The target was the small ribosomal subunit protein eS24 from Thermofilaceae, with the sequence: MSQSTLKIISERVNRMVPRREIIVEIEHWGGGTPTRQQIVETVRNILNLPSSDVVVVRKILTSYGACVTRAYIHVYDSESRARAFEPKYILKRNGLVQEQQQQG

The starting binder was a nanobody, numbered sequentially along its chain: EVQLVESGGGLVQPGGSLRLSCAASGFTIKNSAMAWFRQAPGKEREGVSGIRISDGSTYYADSVKGRFTISSDNAKNTVYLQMNSLRPEDTAVYYCARLVRLQRGDTRFTFTFYWGKGTLVTVSS

The two are predicted to dock like this:
């Protein structure tokens, strides 16, 4: 199986929200640019984020074709806080605009 | 040897239900991060759901939230995906996956996925 690398380029805590503001690079993805959902899943598991954390992908840039992807991420401690601070277009891209169903 | 074997796929009508199983061998799932991915024809593989078995935390893709439930059974070393209210767009090969963190540094993490062979789910309209 191929090996991949996740690098934390920078990490800051915005105490006013609060939220973590993280820039990551993911190297050696085969088959093209990773999708937003793939980035979220990788970050959650590799950084061992609690289930209550909400990962918002703000921006995704591919630096060298599909070999390196840089993602700009905000991590909130709840959906309500993410909805309070993120623009609606970001919430839509991340599937956070509104909750129509309860998780069973 | 590490193996993941999916089962439970098949043909189902829209609105129907299926339960997928992922039997693991060669490791104990107890402290693993396990996930389901799917790939429809002509599309890229996408994450569906995941579970960190040690603390039971789960996540779901927006497209399946409220309809799919991931669970595990440590005694059977098996992960499940309960799929309800199935739609034609859920048609795909479903893969069980294990995420393994190989090396952990301060700011650099290496990782890999171990993949099962997949099980086909067809939702006919």
């Amino acid at each position: 199986m191929s090996q991949s690398t996740l690098k934390i380029i920078s990490e800051r805590v915005n105490r006013m929200v609060p939220r973590r503001e993280i820039i990551v690079e993911i190297e050696h993805w085969g088959g093209g640019t990773p999708t937003r959902q793939q980035i979220v899943e990788t970050v959650r598991n590799i950084l061992n984020l609690p289930s209550s954390d909400v990962v918002v992908v703000r921006k995704i840039l591919t630096s060298y074709g599909a070999c390196v992807t840089r993602a700009y991420i905000h991590v909130y401690d709840s959906e309500s806080r993410a909805r309070a601070f993120e623009p609606k277009y970001i919430l839509k891209r991340n599937g956070l605009v509104q909750e129509q169903q309860q998780q069973g | 040897e590490v193996q993941l074997v999916e089962s439970g796929g098949g043909l189902v009508q829209p609105g129907g239900s299926l339960r997928l199983s992922c039997a693991a061998s060669g490791f104990t799932i107890k402290n693993s991060a396990m996930a389901w991915f799917r790939q429809a024809p002509g599309k890229e593989r996408e994450g569906v759901s995941g579970i960190r078995i040690s603390d039971g935390s789960t996540y779901y893709a927006d497209s399946v939230k409220g309809r799919f439930t991931i669970s595990s059974d440590n005694a059977k070393n098996t992960v499940y995906l309960q799929m309800n209210s199935l739609r034609p767009e859920d048609t795909a090969v479903y893969y069980c996956a294990r995420l393994v963190r190989l090396q952990r540094g301060d700011t650099r993490f290496t990782f890999t996925f171990y993949w099962g062979k997949g099980t086909l789910v067809t939702v006919s309209s």

All structures and effects on binding described here were computed predictions, not measurements.

The first round introduced Leu99→Ile in the binder's CDR3, and the variant's predicted affinity came out behind that of the starting parent sequence. Leu99 had rested against target Asn45 and Ile46, whereas the variant could not be placed reliably. Isoleucine is similarly hydrophobic but branches nearer the backbone, which may have fitted this target helix less well.

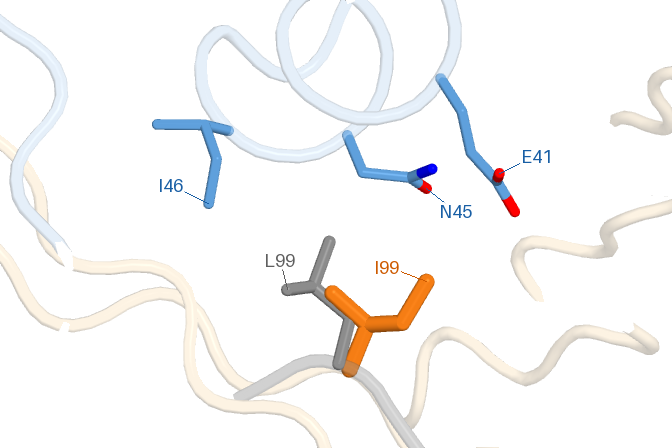
Leu99→Ile is overlaid on the parent pose near target Glu41, Asn45 and Ile46, with the old side chain gray, the new one orange and target residues blue. In every panel, a dashed line is a polar contact in that particular model; a bond that most other predictions lack is treated as absent in the text.

The second round combined Arg52→Gln in CDR2 with Phe111→His in CDR3, and the predicted effect was much weaker binding. Arg52 had hydrogen-bonded to target Asn48 and the Leu49 backbone. Phe111 had paired its backbone with target Ser4 and nestled among residues including Leu6, Ile26, Thr42 and Ile46. No dependable pose emerged. Glutamine's shorter reach or a polar ring in that largely hydrophobic patch could each have been responsible.

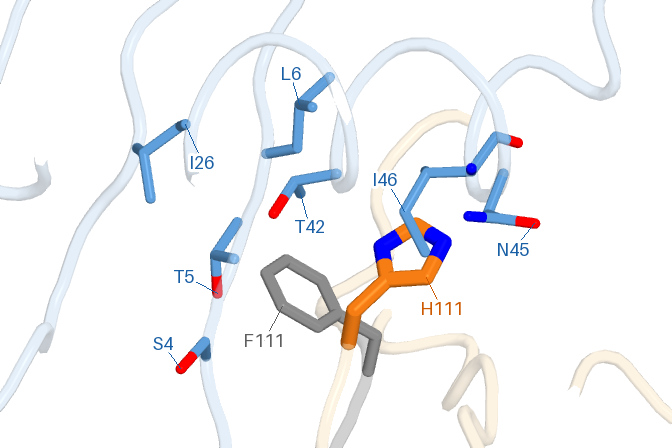
Phe111→His is overlaid on the parent pose among target Ser4, Leu6, Ile26, Thr42 and Ile46.

With Arg108→Asn and Thr110→Tyr, both in CDR3, the binder was predicted to hold the target far less avidly. Arg108 had lain against target Thr5 and Lys7, and Thr110 against target Gln3. The variant's placement was uncertain, so a disturbed fit along the target's N-terminal strand could only be inferred, and could not be assigned to either mutation.

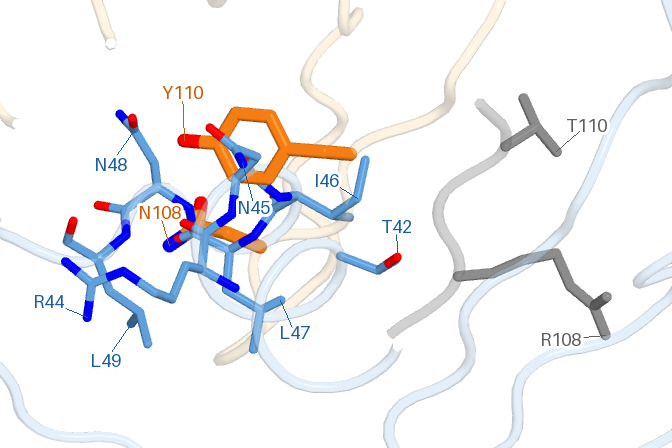
Arg108→Asn and Thr110→Tyr are overlaid on the parent pose, with target Thr42 and Arg44 through Leu49 drawn.

On its own, Arg108→Ile was predicted to make the nanobody a much looser binder than the parent sequence. It removed a positive charge close to target Lys7, which might have seemed helpful, yet yielded no reliable complex. Arginine's long, flexible chain may have suited the surface over target Thr5 and Lys7 well enough to outweigh the repulsion.

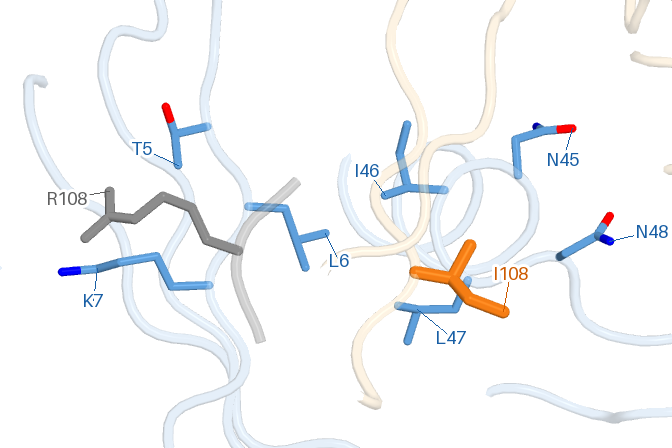
Arg108→Ile is overlaid on the parent pose, with target Thr5 through Lys7 and Asn45 through Asn48 drawn.

Ser57→Asn in CDR2 could be regarded as neutral for predicted binding. Serine had only grazed target Ser51, and asparagine grazed both Ser51 and Arg44. Exchanging small polar residues at the rim apparently mattered little, and the parent sequence remained the starting design.

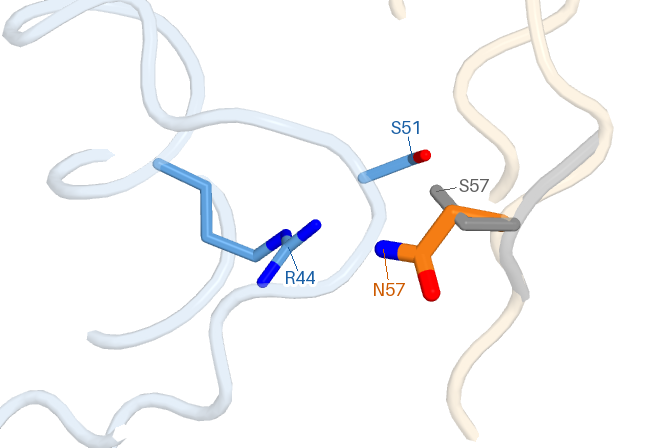
Ser57→Asn appears near target Arg44 and Ser51, with the parent overlaid on the variant's pose.

The next round tried Ser57→Gly, and its computed affinity came out about even with the parent sequence. Glycine still only brushed target Ser51. Elsewhere, binder Phe37, Lys65 and Thr112 picked up contacts with target Gln38, Gly95 and Met1, respectively, but these brought no evident advantage and the mutation was not kept.

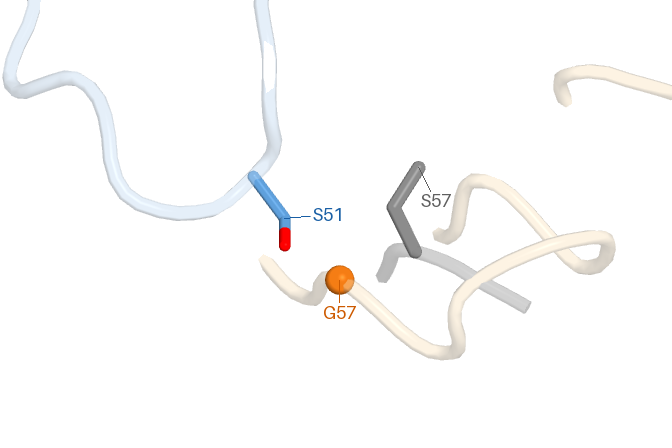
Ser57→Gly is shown beside target Ser51.

Leu102→Lys and Thr107→Ser were then made together in CDR3, and their predicted effect was stronger binding. Position 102 had no lasting target contact before or after, while Ser107 preserved threonine's backbone hydrogen bond and packing with target Ile8. Binder Thr112 gained packing against target Met1, and binder Phe109 lost it against Ile8. These contacts did not explain the improvement. Both mutations entered the parent sequence.

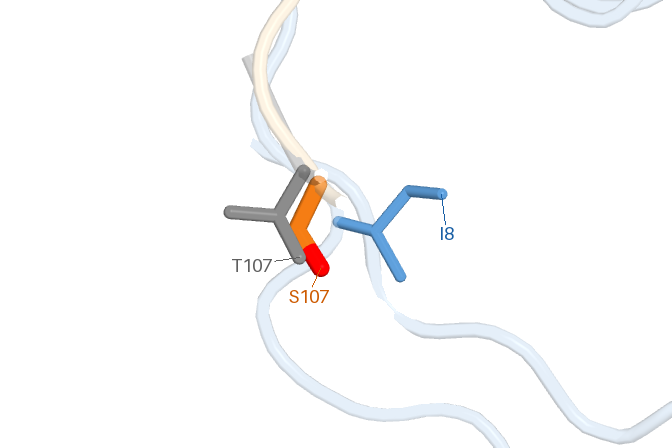
Thr107→Ser is shown beside target Ile8.

With Arg52→Gly in CDR2 and Thr112→His in CDR3, the binder was expected to engage the target much less avidly. In the new parent sequence, Arg52 had hydrogen-bonded to the backbones of target Arg44 and Leu49, despite the like charge of Arg44, and Thr112 had touched target Met1. The variant had no trustworthy pose. Glycine could not have supplied those side-chain bonds, although the bulkier histidine may also have contributed.

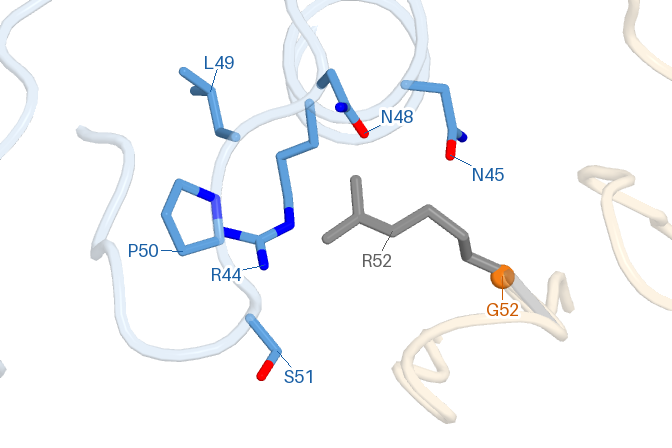
Arg52→Gly is overlaid on the parent pose near target Arg44, Asn48 and Leu49.

Tyr59→His in CDR2 made the nanobody a tighter binder in the predictions. Tyrosine had leaned on target Gln37 and Glu41, whereas histidine hydrogen-bonded to Glu41 and Arg44 and lay against the latter. Its smaller ring, able to donate and accept hydrogen bonds, plausibly suited these oppositely charged helix residues. The pose also shifted: among other changes, binder Lys65 regained a salt bridge to target Glu79, while CDR3 gave up some packing. His59 was carried forward.

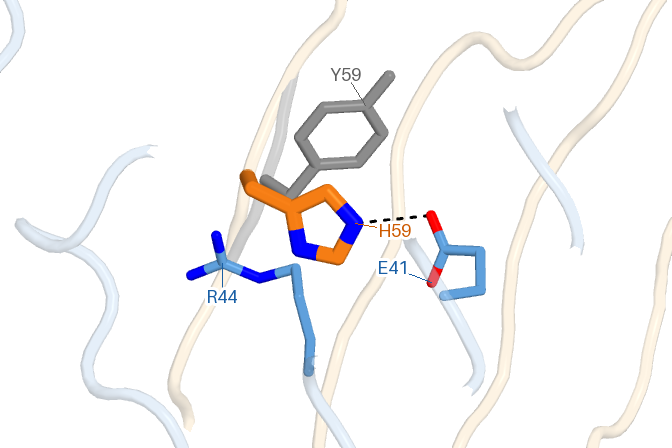
Tyr59→His appears with target Glu41 and Arg44, with the parent overlaid on the variant's pose.

The CDR3 pair Arg101→Asn and Phe111→Trp amounted to a large downgrade in predicted binding. Asn101 still hydrogen-bonded to target Asn45 and touched Ile46, but lost arginine's bond to the Asn45 backbone. Trp111 kept its backbone pairing with target Ser4, but lost contact with Leu6 and reached Pro34 and Gln38. The larger ring may have fitted poorly where phenylalanine had sat, though neither mutation was tested alone.

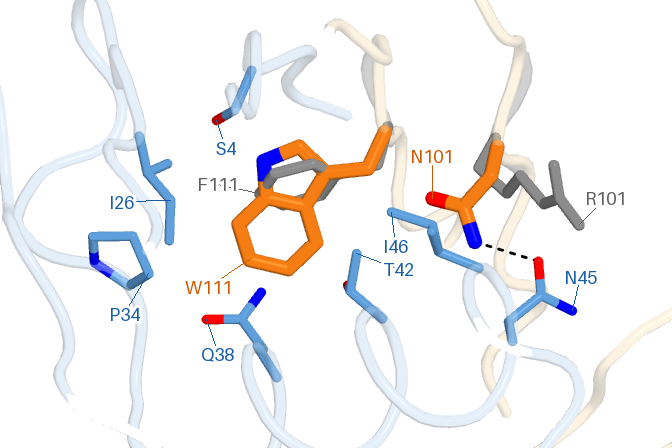
Arg101→Asn and Phe111→Trp are shown with target Ser4, Ile26, Pro34, Gln38, Thr42, Asn45 and Ile46.

The following round paired Arg101→Tyr with Phe109→Tyr, and the modelled affinity came out ahead of the parent sequence. Tyr101 retained the hydrogen bond to the target Asn45 backbone and the packing against Asn45 and Ile46, while losing the bond to the Asn45 side chain. Tyr109, like phenylalanine, paired with the target Leu6 backbone and touched Ile8 and Ile46. Binder Thr112 lost contact with target Met1. An aromatic ring at 101 may have covered the helix better, but the contacts offered no clear explanation. Both mutations were retained.

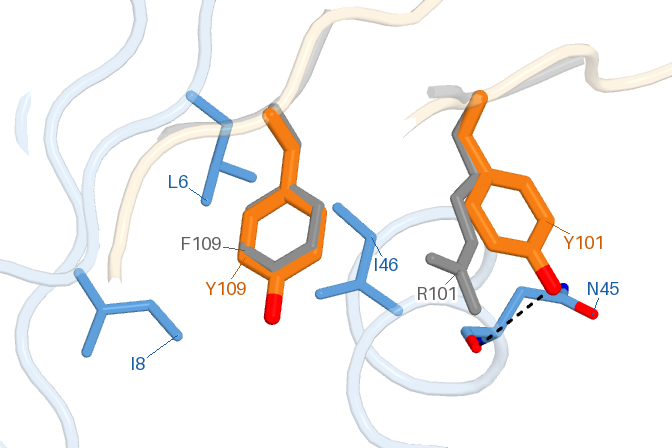
Arg101→Tyr and Phe109→Tyr are shown with target Leu6, Ile8, Asn45 and Ile46.

The computed effect of Ser107→Val in CDR3 was binding neither stronger nor weaker. Valine kept the backbone hydrogen bond and packing with target Ile8 and added contact with Lys7. This suggested that the position worked largely through its backbone, and serine stayed.

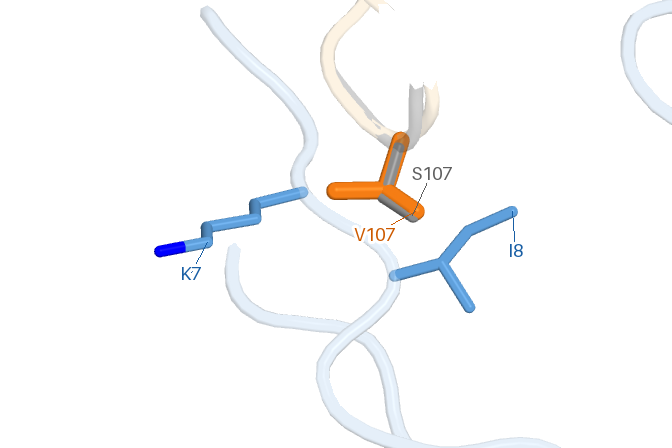
Ser107→Val is shown beside target Lys7 and Ile8.

With Leu99→Asn and the reversion Tyr101→Arg, the binder was predicted to bind less avidly. Leucine's packing against target Glu41, Thr42 and Asn45 gave way to hydrogen bonds with the same residues. Arg101 bonded to the side chains of target Asn45 and Asn48 instead of the Asn45 backbone, and binder Arg52 lost its own bond to Asn48. Polar groups must shed water to enter an interface, so the new bonds may not have repaid the lost packing, although each mutation's share was unresolved.

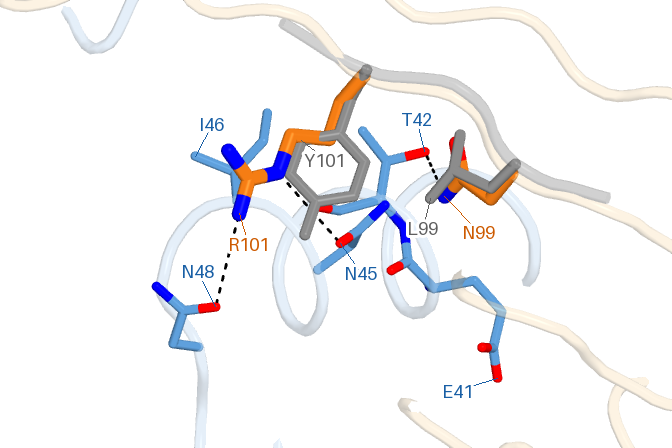
Leu99→Asn and Tyr101→Arg are shown with target Glu41, Thr42, Asn45, Ile46 and Asn48.

Ala33→Pro in CDR1 was expected to leave the binder neither tighter nor looser. Proline turned a marginal contact with target Asn45 into real packing, but binder Leu99 lost target Thr42 and binder Tyr109 lost target Ile8. The changes may have cancelled out, and alanine was kept.

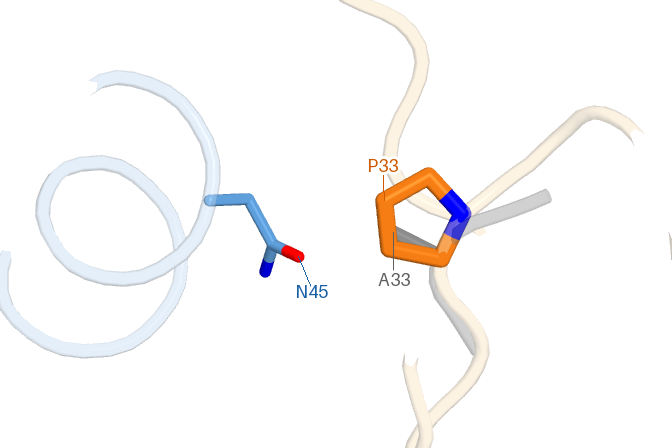
Ala33→Pro is shown beside target Asn45.

Tyr109→Phe together with Tyr114→Phe, both in CDR3, could be read as neutral for computed binding. Position 109 kept its contacts with target Leu6, Ile8 and Ile46, and position 114 stayed against target Met1. Binder Thr112 regained contact with Met1, while binder His59 lost its hydrogen bond to target Arg44. Neither hydroxyl appeared essential, which hinted, without proving, that Tyr101 had driven the gain when it arrived with Tyr109. The parent sequence was unchanged.

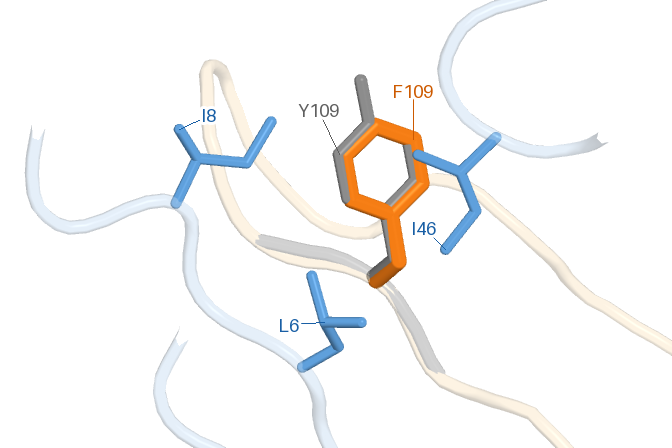
Tyr109→Phe is shown with target Leu6, Ile8 and Ile46.

For Gly50→Leu in CDR2, predicted affinity came out far behind the parent sequence. Glycine had scarcely reached target Glu41, whereas leucine pressed against Glu41 and Asn45. However, binder Leu99 lost its packing with Glu41, and binder Ser57 and Thr58 lost their hydrogen bonds to target Ser51. The added bulk probably crowded a space that had let neighbouring residues settle against the target.

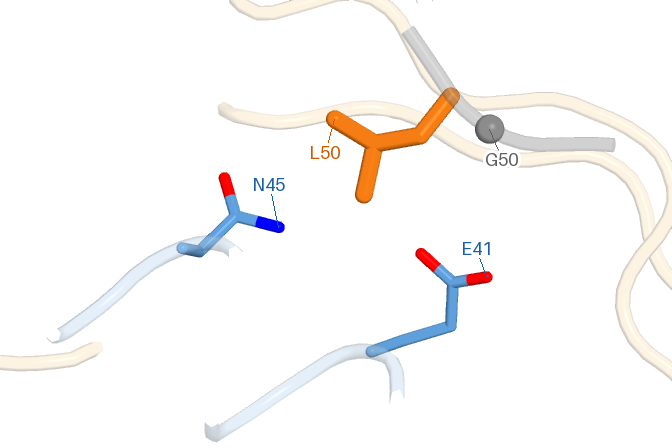
Gly50→Leu is shown with target Glu41 and Asn45.

The expected effect of Ala35→Ser in CDR1 was essentially unchanged binding. Both residues merely skimmed target Glu41, so the added hydroxyl apparently found no steady partner on the target. Binder Tyr109 lost contact with target Ile8 at no evident cost, and the mutation was not adopted.

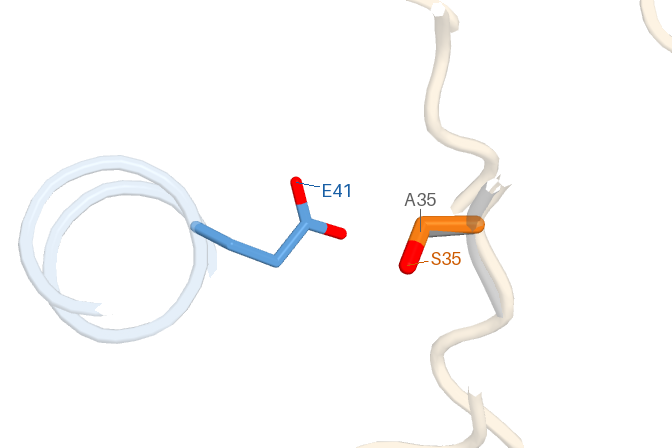
Ala35→Ser is shown beside target Glu41.

With Thr58→Ile in CDR2 and Thr110→Pro in CDR3, the binder was modelled as binding far less avidly. Thr58 had hydrogen-bonded through its backbone to target Ser51, and Thr110 had rested on target Gln3. The variant took a different pose in which neither position held a persistent contact. Proline may have distorted the CDR3 segment paired with the target strand, but a contribution from isoleucine could not be excluded.

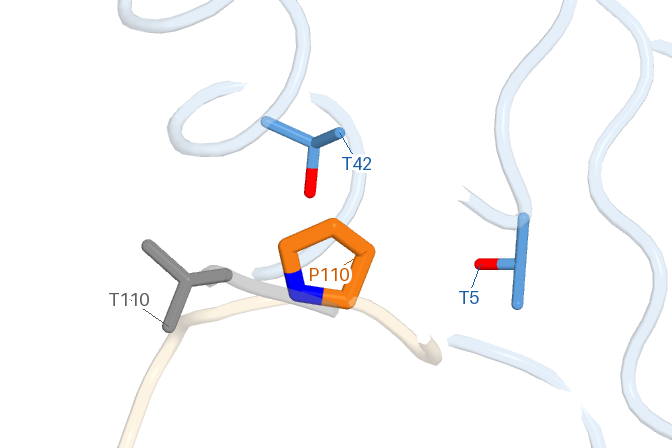
Thr110→Pro appears with target Thr5 and Thr42, with the parent overlaid on the variant's pose.

The best design overall carried Tyr59→His, Arg101→Tyr, Leu102→Lys, Thr107→Ser and Phe109→Tyr. Its predicted binding was far better than that of the starting design, and its interface was modelled with confidence.

Its sequence was: EVQLVESGGGLVQPGGSLRLSCAASGFTIKNSAMAWFRQAPGKEREGVSGIRISDGSTHYADSVKGRFTISSDNAKNTVYLQMNSLRPEDTAVYYCARLVYKQRGDSRYTFTFYWGKGTLVTVSS

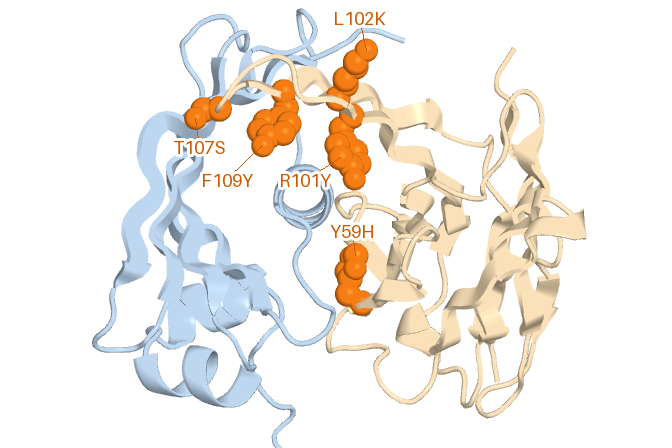
The whole final complex is shown with the target pale blue, the binder pale orange and the side chains that differ from the start as orange spheres.

Taken together, the predictions favored a CDR3 running along the target's N-terminal strand, with binder positions 107, 109 and 111 pairing their backbones with target Ile8, Leu6 and Ser4. Serine or valine served at 107, and phenylalanine or tyrosine at 109. Arginine was preferred at 108 despite the nearby like charge. Every variant that replaced Thr110 or Phe111 fared much worse, although each carried a second mutation.

Against the target helix and its adjoining loop, the predictions favored leucine at binder position 99, histidine at 59 to link target Glu41 and Arg44, and, less certainly, tyrosine at 101 and a long hydrogen-bond donor, arginine, at 52. Binder positions 33, 35, 57 and 114 tolerated the modest changes tried. The predictions argued against bulk at 50 and branching near the backbone at 99 or 108 and, from paired mutations only, against asparagine at 99, proline or tyrosine at 110, and a polar or larger ring at 111. Added contacts alone were no guarantee of better predicted binding, particularly when they displaced existing ones.